# Swapping residues in a minibinder against a Brevibacterium bacteriocin

The target is a bacteriocin from Brevibacterium.

Target sequence: MASDTSSSNVSASSEQATSGEAIVQDEATGEGFTTQAKKSPGGGTWNFGSEKVTTKAGKQKKCYSHYFHCTKRHSGTAIIGSVNVTKTASKGKWANANAYGKRSQTCKTKWSANA

Starting binder sequence: SIETVAELLARAAGVPISAARRYLRAINRQQQQQQQQDDGDGDDRDLDEIVERLVSKMERLEKTDPAAYREAMAAIQRFLQEEQA

In silico complex, binder last:
């Protein structure tokens, strides 16, 4: 049995994490409305999720990761299919990453309080 | 309740309440604009000035008065999490 070295996951100071990720689960409601901000990971505020949209390319899924940190340079990342968008922002401003893909594709989001 | 958060932020960070209010409105507006449109480059200069002053105060607070820093951070986070009407 191989175990990954996720030592940061077993540390007693996990609230000191400087980055994180989440897979956005699609609910069977069909509306595609998204999770509100999670707790304040890394000392910031993280709003992420997915929603159904219609663009010039047709029916799509908007995958978004919006992360704010007041005193650190930071980033948000939205990944859907082959689309991988990272936005970096200076202290005190939102870093808003948005990526668009097929509704059948999984939205994965990340935040970082270390750019 | 932007006024309540602005009062808390202003007291904790030692800035005028009008500056705290402008900051809270500006960062919330930035997020809403980016959800619907691309960034406007020319309008960011006012945000940069407001943000730079507050960030400098917050960085100083983090070192000299960690309790006030945490209160100011909590006020900002409360505002950002509640202002999504």
């Amino acid at each position: 049995m191989a175990s990954d070295t996720s030592s940061s996951n077993v540390s007693a100071s996990s609230e000191q994490a400087t980055s994180g990720e989440a897979i956005v689960q699609d609910e069977a409601t069909g509306e595609g409305f998204t999770t509100q901000a999670k707790k304040s990971p890394g000392g910031g505020t993280w709003n992420f999720g997915s929603e159904k949209v219609t663009t010039k390319a047709g029916k799509q899924k908007k995958c978004y990761s919006h992360y704010f940190h007041c005193t650190k340079r930071h980033s948000g990342t939205a990944i859907i299919g082959s689309v991988n968008v990272t936005k970096t922002a200076s202290k005190g401003k939102w870093a808003n990453a948005n990526a668009y893909g097929k509704r059948s594709q999984t939205c994965k989001t990340k935040w970082s309080a270390n750019a | 309740s932007i006024e309540t958060v602005a009062e808390l932020l202003a007291r904790a960070a030692g800035v005028p309440i009008s500056a705290a209010r402008r900051y809270l409105r500006a960062i919330n507006r930035q997020q809403q604009q980016q959800q619907q449109q691309d960034d406007g480059d020319g309008d960011d200069r006012d945000l940069d000035e407001i943000v730079e002053r507050l960030v400098s105060k917050m960085e100083r607070l983090e070192k000299t008065d960690p309790a006030a820093y945490r209160e100011a951070m909590a006020a900002i986070q409360r505002f950002l999490q509640e202002e999504q009407a």

All structures and binding outcomes here are computed predictions, and none comes from an assay.

## 1. Ile27 and Tyr69

Binding outlook for the binder swaps Ile27 to Ala and Tyr69 to Glu: likely strongly negative. In the starting design, Ile27 in helix 2 rests on target Phe68, and Tyr69 in helix 4 hydrogen-bonds to target Thr71. The variant cannot be placed reliably on the target. Lost nonpolar bulk, the added charge or both could be responsible, and the starting design remains the running best.

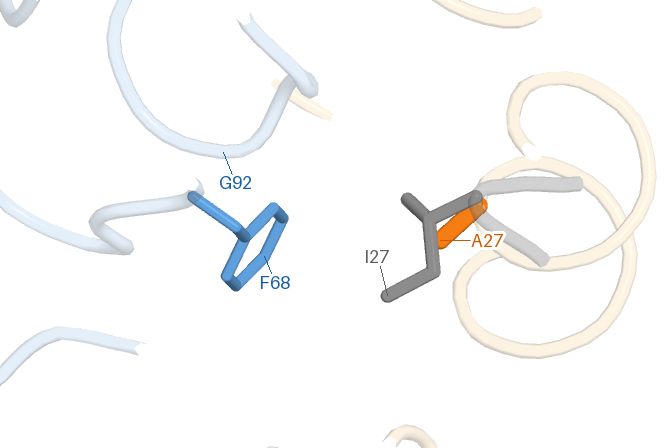
Ile27 to Ala near target Phe68 and Gly92, with the old side chain gray, the new one orange and target residues blue. Here and below, any dashes link polar atoms that lie close in one sampled model; the discussion ignores those that don't recur across predictions.

## 2. Tyr69 and Gln84

The likely effect of Tyr69 to Ala with Gln84 to Trp is that binding gets neither stronger nor weaker. Ala69 gives up the contact with target Thr71, which binder Glu62 now touches. In the binder's tail, Gln84 only grazes target Gln36, and Trp84 finds no lasting partner. The tyrosine appears dispensable, but neither swap is kept.

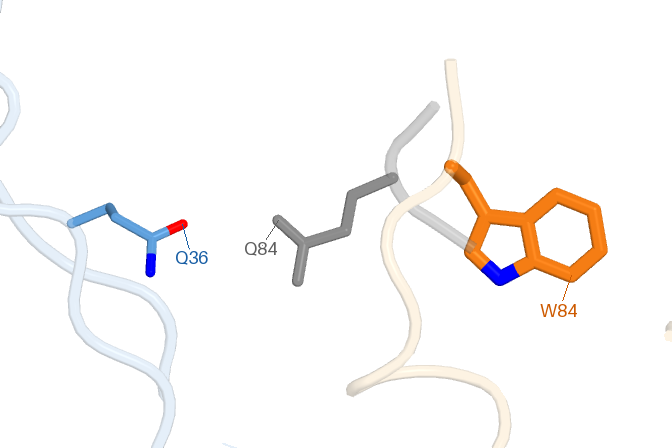
Gln84 to Trp near target Gln36.

## 3. Ile76 and Gln84

Consider Ile76 to Glu with Gln84 to Met. Relative to the running best, predicted affinity is sharply lowered. Ile76 in helix 4 lies against target Phe68, and the variant has no dependable binding mode. Since position 84 has already tolerated a swap, the likelier cause is the carboxylate, which is costly to bury against an aromatic ring.

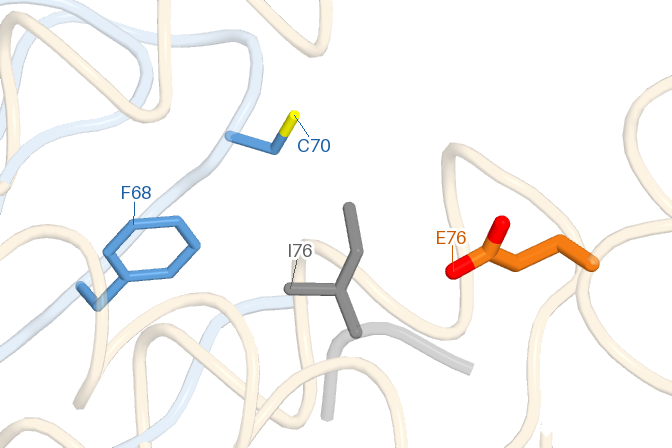
Ile76 to Glu near target Phe68 and Cys70, with the variant overlaid on the earlier pose.

## 4. Tyr23, Met58 and Ile76

Binding outlook for Tyr23 to Phe, Met58 to Lys and Ile76 to Val: likely strongly negative. In the running best, Tyr23 skims target Phe68 and Gly92, Met58 in helix 3 covers target Cys70, and Ile76 meets target Phe68. No convincing complex forms after the swaps. Adding charge to this nonpolar patch while trimming its cover may be the problem, though no swap is isolated.

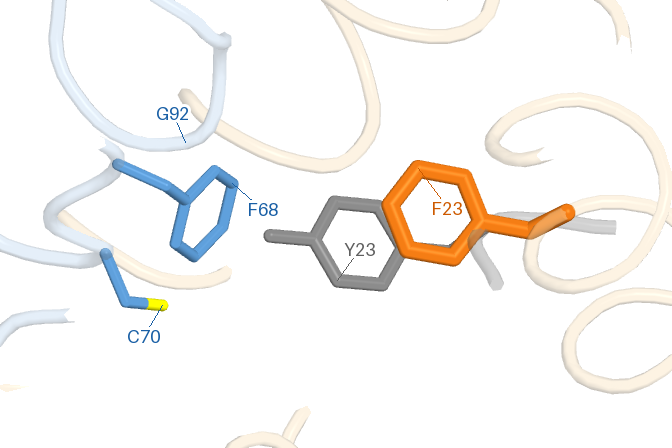
Tyr23 to Phe near target Phe68, Cys70 and Gly92, overlaid on the earlier pose.

## 5. Asp48 and Tyr69

The likely effect of Asp48 to Asn with Tyr69 to Ala is that binding stays about the same. The salt bridge from Asp48 in helix 3 to target Lys93 becomes a hydrogen bond, so a neutral polar partner seems sufficient. Binder positions 69 and 59 both lose touch with target Thr71 at no evident cost. The running best is unchanged.

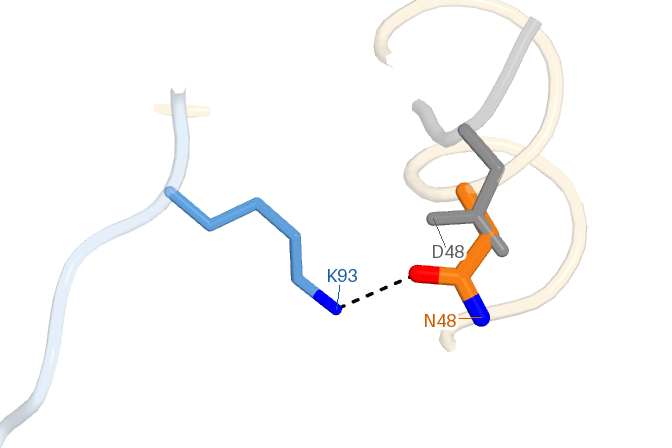
Asp48 to Asn beside target Lys93.

## 6. Gln30 and Gln84

Consider Gln30 to Asp with Gln84 to Asn. Relative to the running best, modelled affinity is lowered. Gln30 in helix 2 lies along target Lys93 and Trp94 and hydrogen-bonds to the latter's backbone. Asp30 still touches the tryptophan, but its shorter side chain cannot donate that bond, which may explain the decline. A new bond from its own backbone to target Asn96 and a contact from Asn84 to target Lys38 apparently do not compensate.

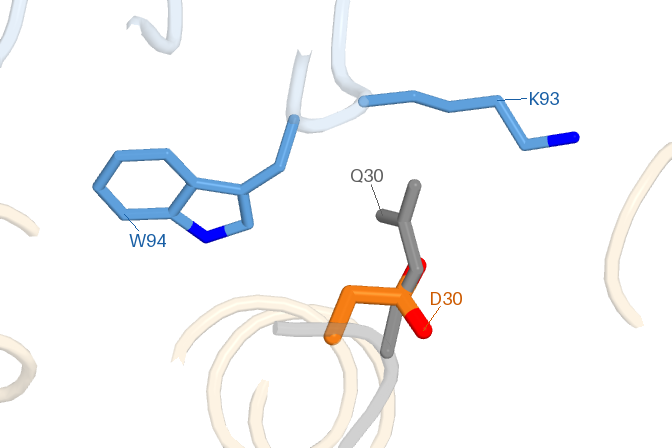
Gln30 to Asp beside target Lys93 and Trp94.

## 7. Ile76 and Leu80

Binding outlook for Ile76 to Lys and Leu80 to Ile: likely strongly negative. Both original helix 4 residues press on target Phe68, and Leu80 also reaches target Trp94. The variant's placement is uncertain. Either charge at position 76 now accompanies a large loss, suggesting a need for a nonpolar residue, although Ile80 may contribute here.

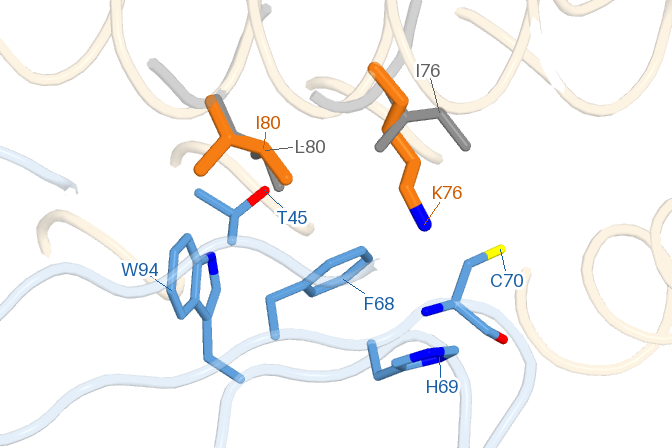
Leu80 to Ile and Ile76 to Lys near target Phe68, Cys70 and Trp94, overlaid on the earlier pose.

## 8. Gln31, Asp39 and Gln77

The likely effect of Gln31 to His, Asp39 to Gly and Gln77 to Asn is that binding gets stronger. His31 in helix 2 keeps the contact with target Trp94 and adds a hydrogen bond to target His66. In helix 4, Gln77 bonds to target Ser40, whereas the shorter Asn77 settles against target Gly44 and bonds to the neighbouring Thr45 and Gly43 backbone. Loop position 39 has no stable target contact either way.

Elsewhere, binder Gln81 takes over target Ser40 and binder Leu54 meets target Cys70, while some packing on target Lys93 is lost. The new hydrogen bonds plausibly explain the gain, and all three swaps are carried forward.

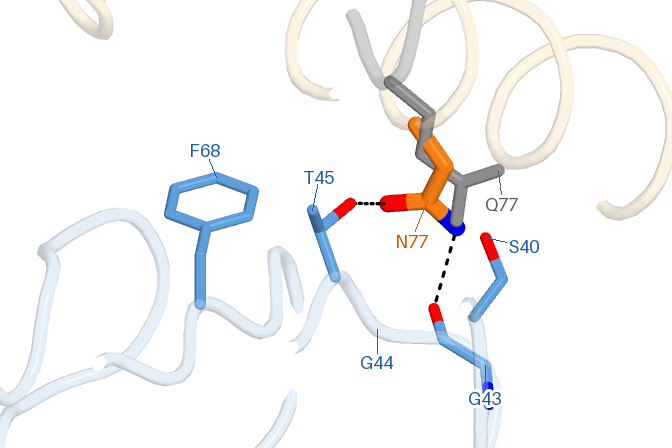
Gln77 to Asn among target Ser40, Gly43, Gly44 and Thr45.

## 9. Leu54 and Arg78

Consider Leu54 to Lys with Arg78 to Tyr. Relative to the new running best, predicted affinity is greatly lowered. Leu54 in helix 3 sits on target Cys70, while Arg78 has no regular target partner. The variant yields no trustworthy complex, and charge in the nonpolar patch is again the more plausible cause.

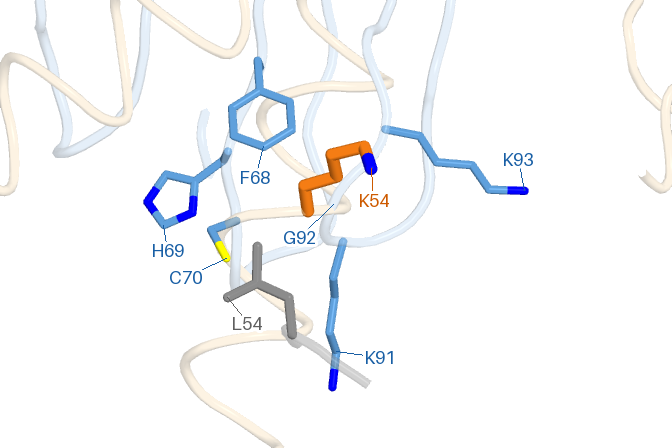
Leu54 to Lys near target Phe68, Cys70 and Gly92, overlaid on the earlier pose.

## 10. Ile27, Leu54 and Leu80

Binding outlook for Ile27 to Phe, Leu54 to Val and Leu80 to Ile: likely strongly negative. Phe27 reaches target Trp94 as well as Phe68, but Val54 falls short of target Cys70 and Ile80 loses target Phe68. Binder Asn77 also lets go of target Gly43 and Gly44, although some contacts appear elsewhere. Every swap stays hydrophobic, so shape seems to matter too.

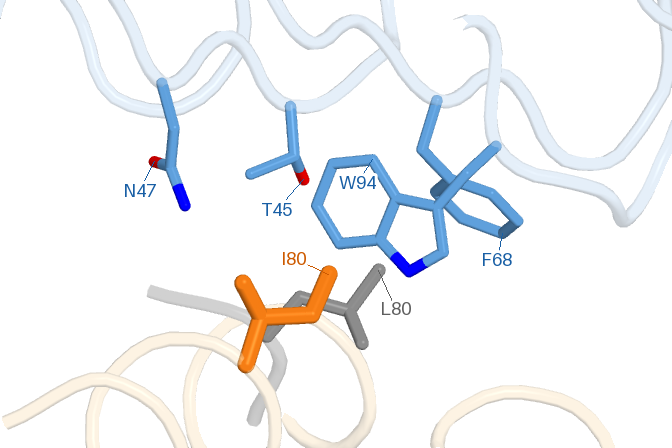
Leu80 to Ile near target Thr45, Phe68 and Trp94.

## 11. Val51 and Ala85

The likely effect of Val51 to Ile with Ala85 to Gln is that binding gets stronger. Val51 in helix 3 touches target Gly92, and isoleucine, one carbon larger, extends to target Lys93 too. Binder Gln34 gains packing and a hydrogen bond with target Asn96. Position 85 only brushes target Lys38 before and after, so better filling at 51 is the likelier explanation. Both swaps join the running best.

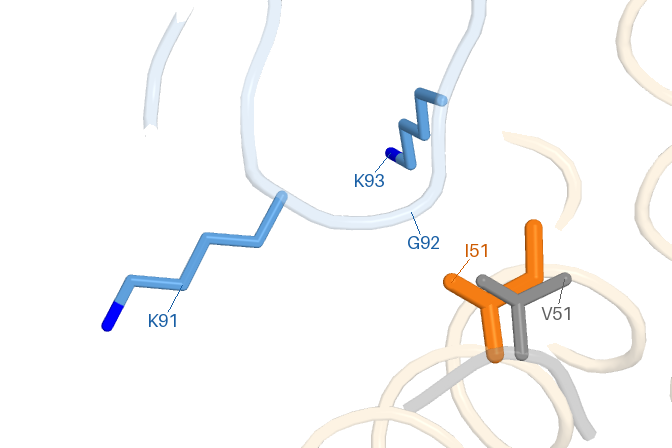
Val51 to Ile beside target Lys91, Gly92 and Lys93.

## 12. His31, Val55 and Asn77

Consider His31 to Phe, Val55 to Ile and Asn77 to Phe. Relative to the running best, computed affinity is sharply lowered. Phenylalanine cannot reproduce the hydrogen bonds from His31 to target His66 and Asn96, or from Asn77 to target Gly43 and Thr45. Position 55, which touches target Lys91, also grows. No reliable pose emerges, so lost bonds and crowding remain inferences.

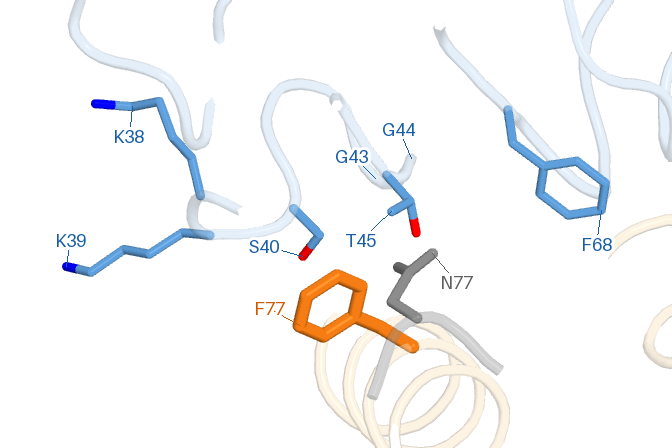
Asn77 to Phe near target Ser40, Gly43, Gly44 and Thr45.

## 13. Gln30 and Val55

Binding outlook for Gln30 to Leu and Val55 to Thr: likely strongly negative. Leu30 loses the hydrogen bond to the target Trp94 backbone and lies on target Gly92, while Thr55 keeps target Lys91 and adds Thr71. The binder shifts, breaking bonds from its His31 to target His66 and from its Gln34 to the target backbone. Together with variant 6, this suggests that Gln30 helps position helix 2.

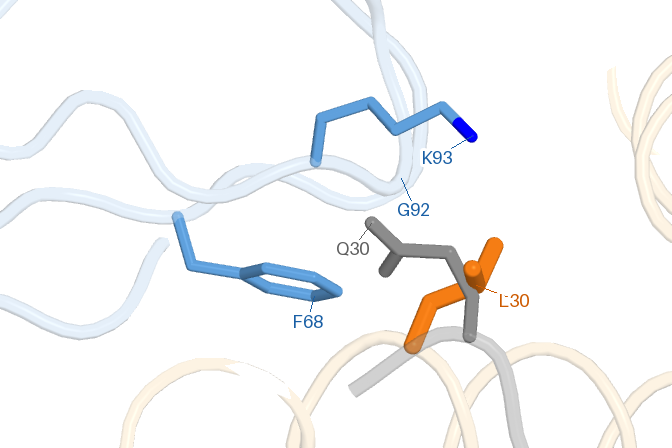
Gln30 to Leu near target Phe68, Gly92 and Lys93, with the old binder overlaid on the new pose.

## 14. Ile27, Tyr69 and Asn77

The likely effect of Ile27 to Asp, Tyr69 to Phe and Asn77 to Ile is that binding gets much weaker. The variant has no credible docked arrangement. Asp27 brings charge to a position facing target Phe68, and Ile77 lacks the amide that bonds to target Gly43 and Thr45. These are likelier causes than losing the hydroxyl at position 69, where even alanine is tolerated.

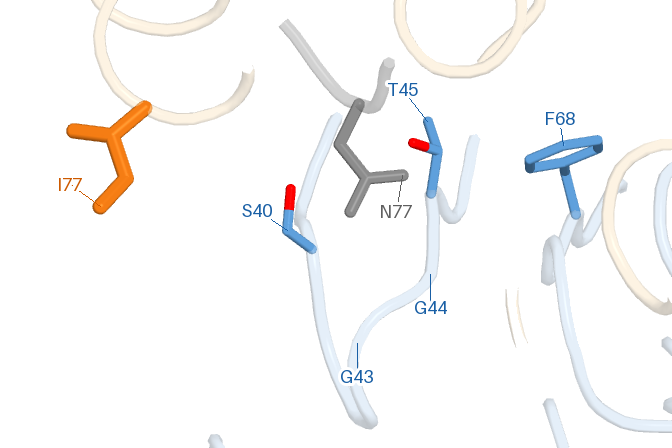
Asn77 to Ile near target Gly43, Gly44 and Thr45, overlaid on the earlier pose.

## 15. Asp48 and Tyr69

Consider Asp48 to Gln with Tyr69 to His. Relative to the running best, expected affinity is neither raised nor lowered. Gln48 replaces the salt bridge to target Lys93 with a hydrogen bond, and the new histidine only grazes target Thr71, to which the tyrosine bonds. Both positions again look permissive, and the swaps are not kept.

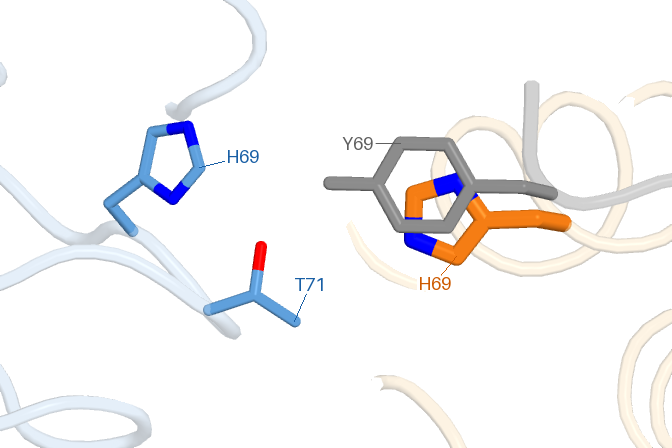
Binder Tyr69 to His beside target His69 and Thr71.

## 16. Gln34, Gln35 and Ile51

Binding outlook for Gln34 to Lys, Gln35 to Met and Ile51 to Trp: likely strongly negative. In helix 2, Gln34 hydrogen-bonds to target Trp94 and Asn96, and Gln35 leans on target His66. Neither replacement holds a contact. Trp51 bonds to the target Gly92 backbone but leaves Lys93, and binder Leu54 comes off target Cys70. The lost amides and the bulky ring could each contribute.

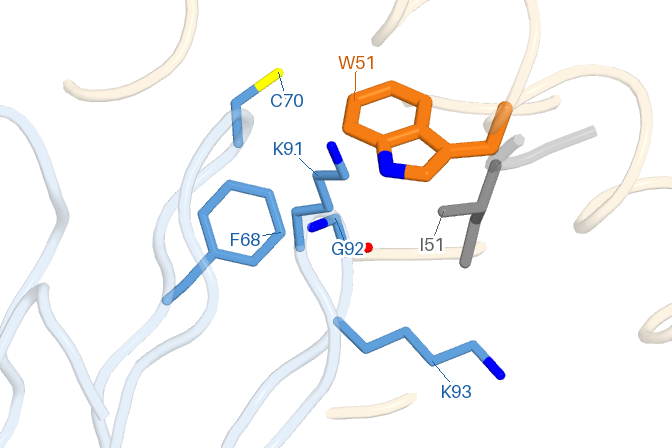
Ile51 to Trp near target Cys70, Gly92 and Lys93.

## 17. Gln35, Ile51 and Gln84

The likely effect of Gln35 to Pro, Ile51 to Phe and Gln84 to Lys is that binding gets much weaker. Pro35, which may distort helix 2, meets target Trp94 in place of His66. Phe51 makes only glancing contact with the target loop that isoleucine fits. Lys84 puts a like charge beside target Lys38, formerly a hydrogen-bond partner. The binder shifts, and its Gln30, His31 and Gln34 lose hydrogen bonds.

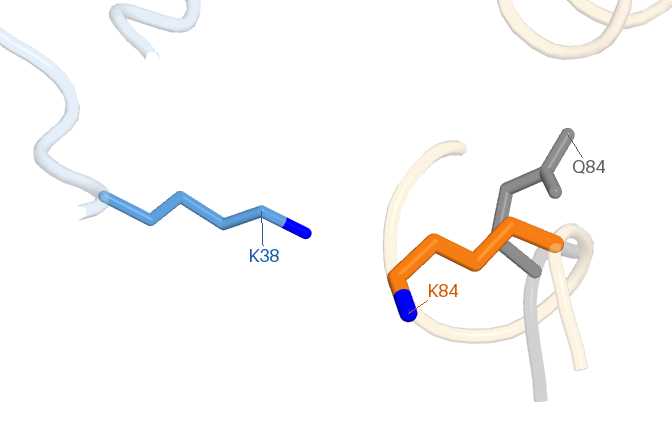
Gln84 to Lys beside target Lys38, with the old binder overlaid on the new pose.

## 18. Gln81 and Gln84

Consider Gln81 to Ile with Gln84 to Pro. Relative to the running best, predicted affinity is raised. Position 81 in helix 4 trades hydrogen bonds to target Lys38 and Ser40 for packing against target Lys38 and Lys39, while Pro84 gives up the tail's bond to target Lys38. Isoleucine may suit the lysines' nonpolar stems, but the contacts do not fully explain the gain. Both swaps are kept.

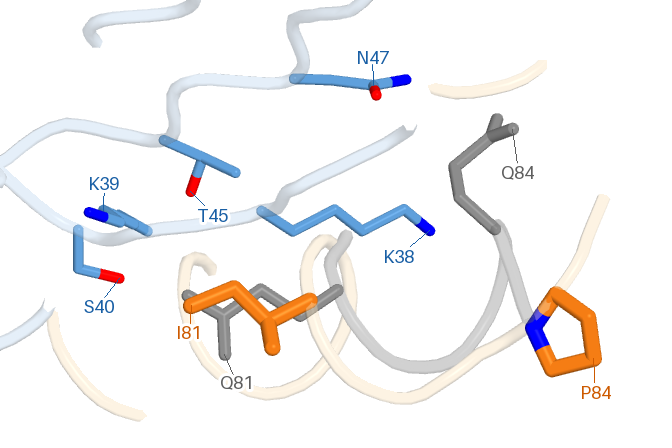
Gln81 to Ile and Gln84 to Pro near target Lys38, Lys39 and Ser40.

## What this target wants from a binder

Variant 18 is the overall best, with a confidently modelled interface and far better predicted binding than the start. It carries Gln31 to His, Asp39 to Gly, Val51 to Ile, Gln77 to Asn, Gln81 to Ile, Gln84 to Pro and Ala85 to Gln.

Final binder sequence: SIETVAELLARAAGVPISAARRYLRAINRQHQQQQQQDGGDGDDRDLDEIIERLVSKMERLEKTDPAAYREAMAAINRFLIEEPQ

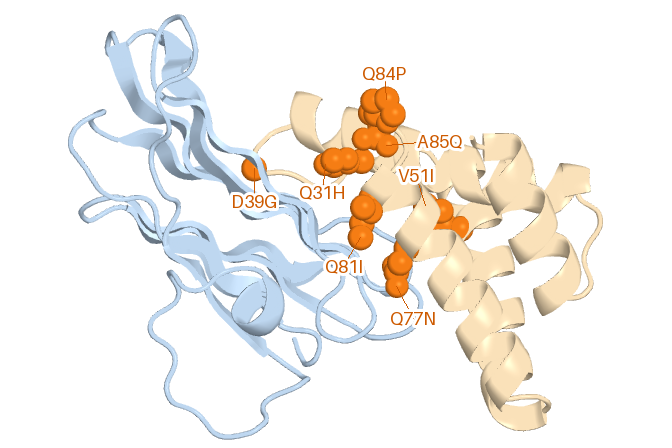
The final complex, with the target pale blue, the binder pale orange and side chains that differ from the start as orange spheres.

Every variant combines swaps, so preferences at single positions are inferred. The predictions favor a closely fitted nonpolar centre, with binder Ile27, Ile76 and Leu80 on target Phe68, and binder Leu54, Met58 and Met73 on target Cys70. Beside it they favor medium aliphatic side chains: Ile51 against target Gly92 and Lys93, and Ile81 against target Lys38 and Lys39.

Around this centre they favor hydrogen-bonding side chains: Gln30 and Gln34 along the target backbone at Trp94 and Asn96, His31 toward target His66, and a compact Asn77 at target Gly43 to Thr45. Binder position 48 accepts neutral amides, and position 69 accepts alanine or histidine.

The predictions disfavor charge or altered shape in the nonpolar centre and hydrophobic replacements for the hydrogen-bonding residues at 30, 31 and 77. Aromatic bulk at 51, replacement of Gln34 or Gln35, and positive charge next to target Lys38 also look risky, though their effects are not separated.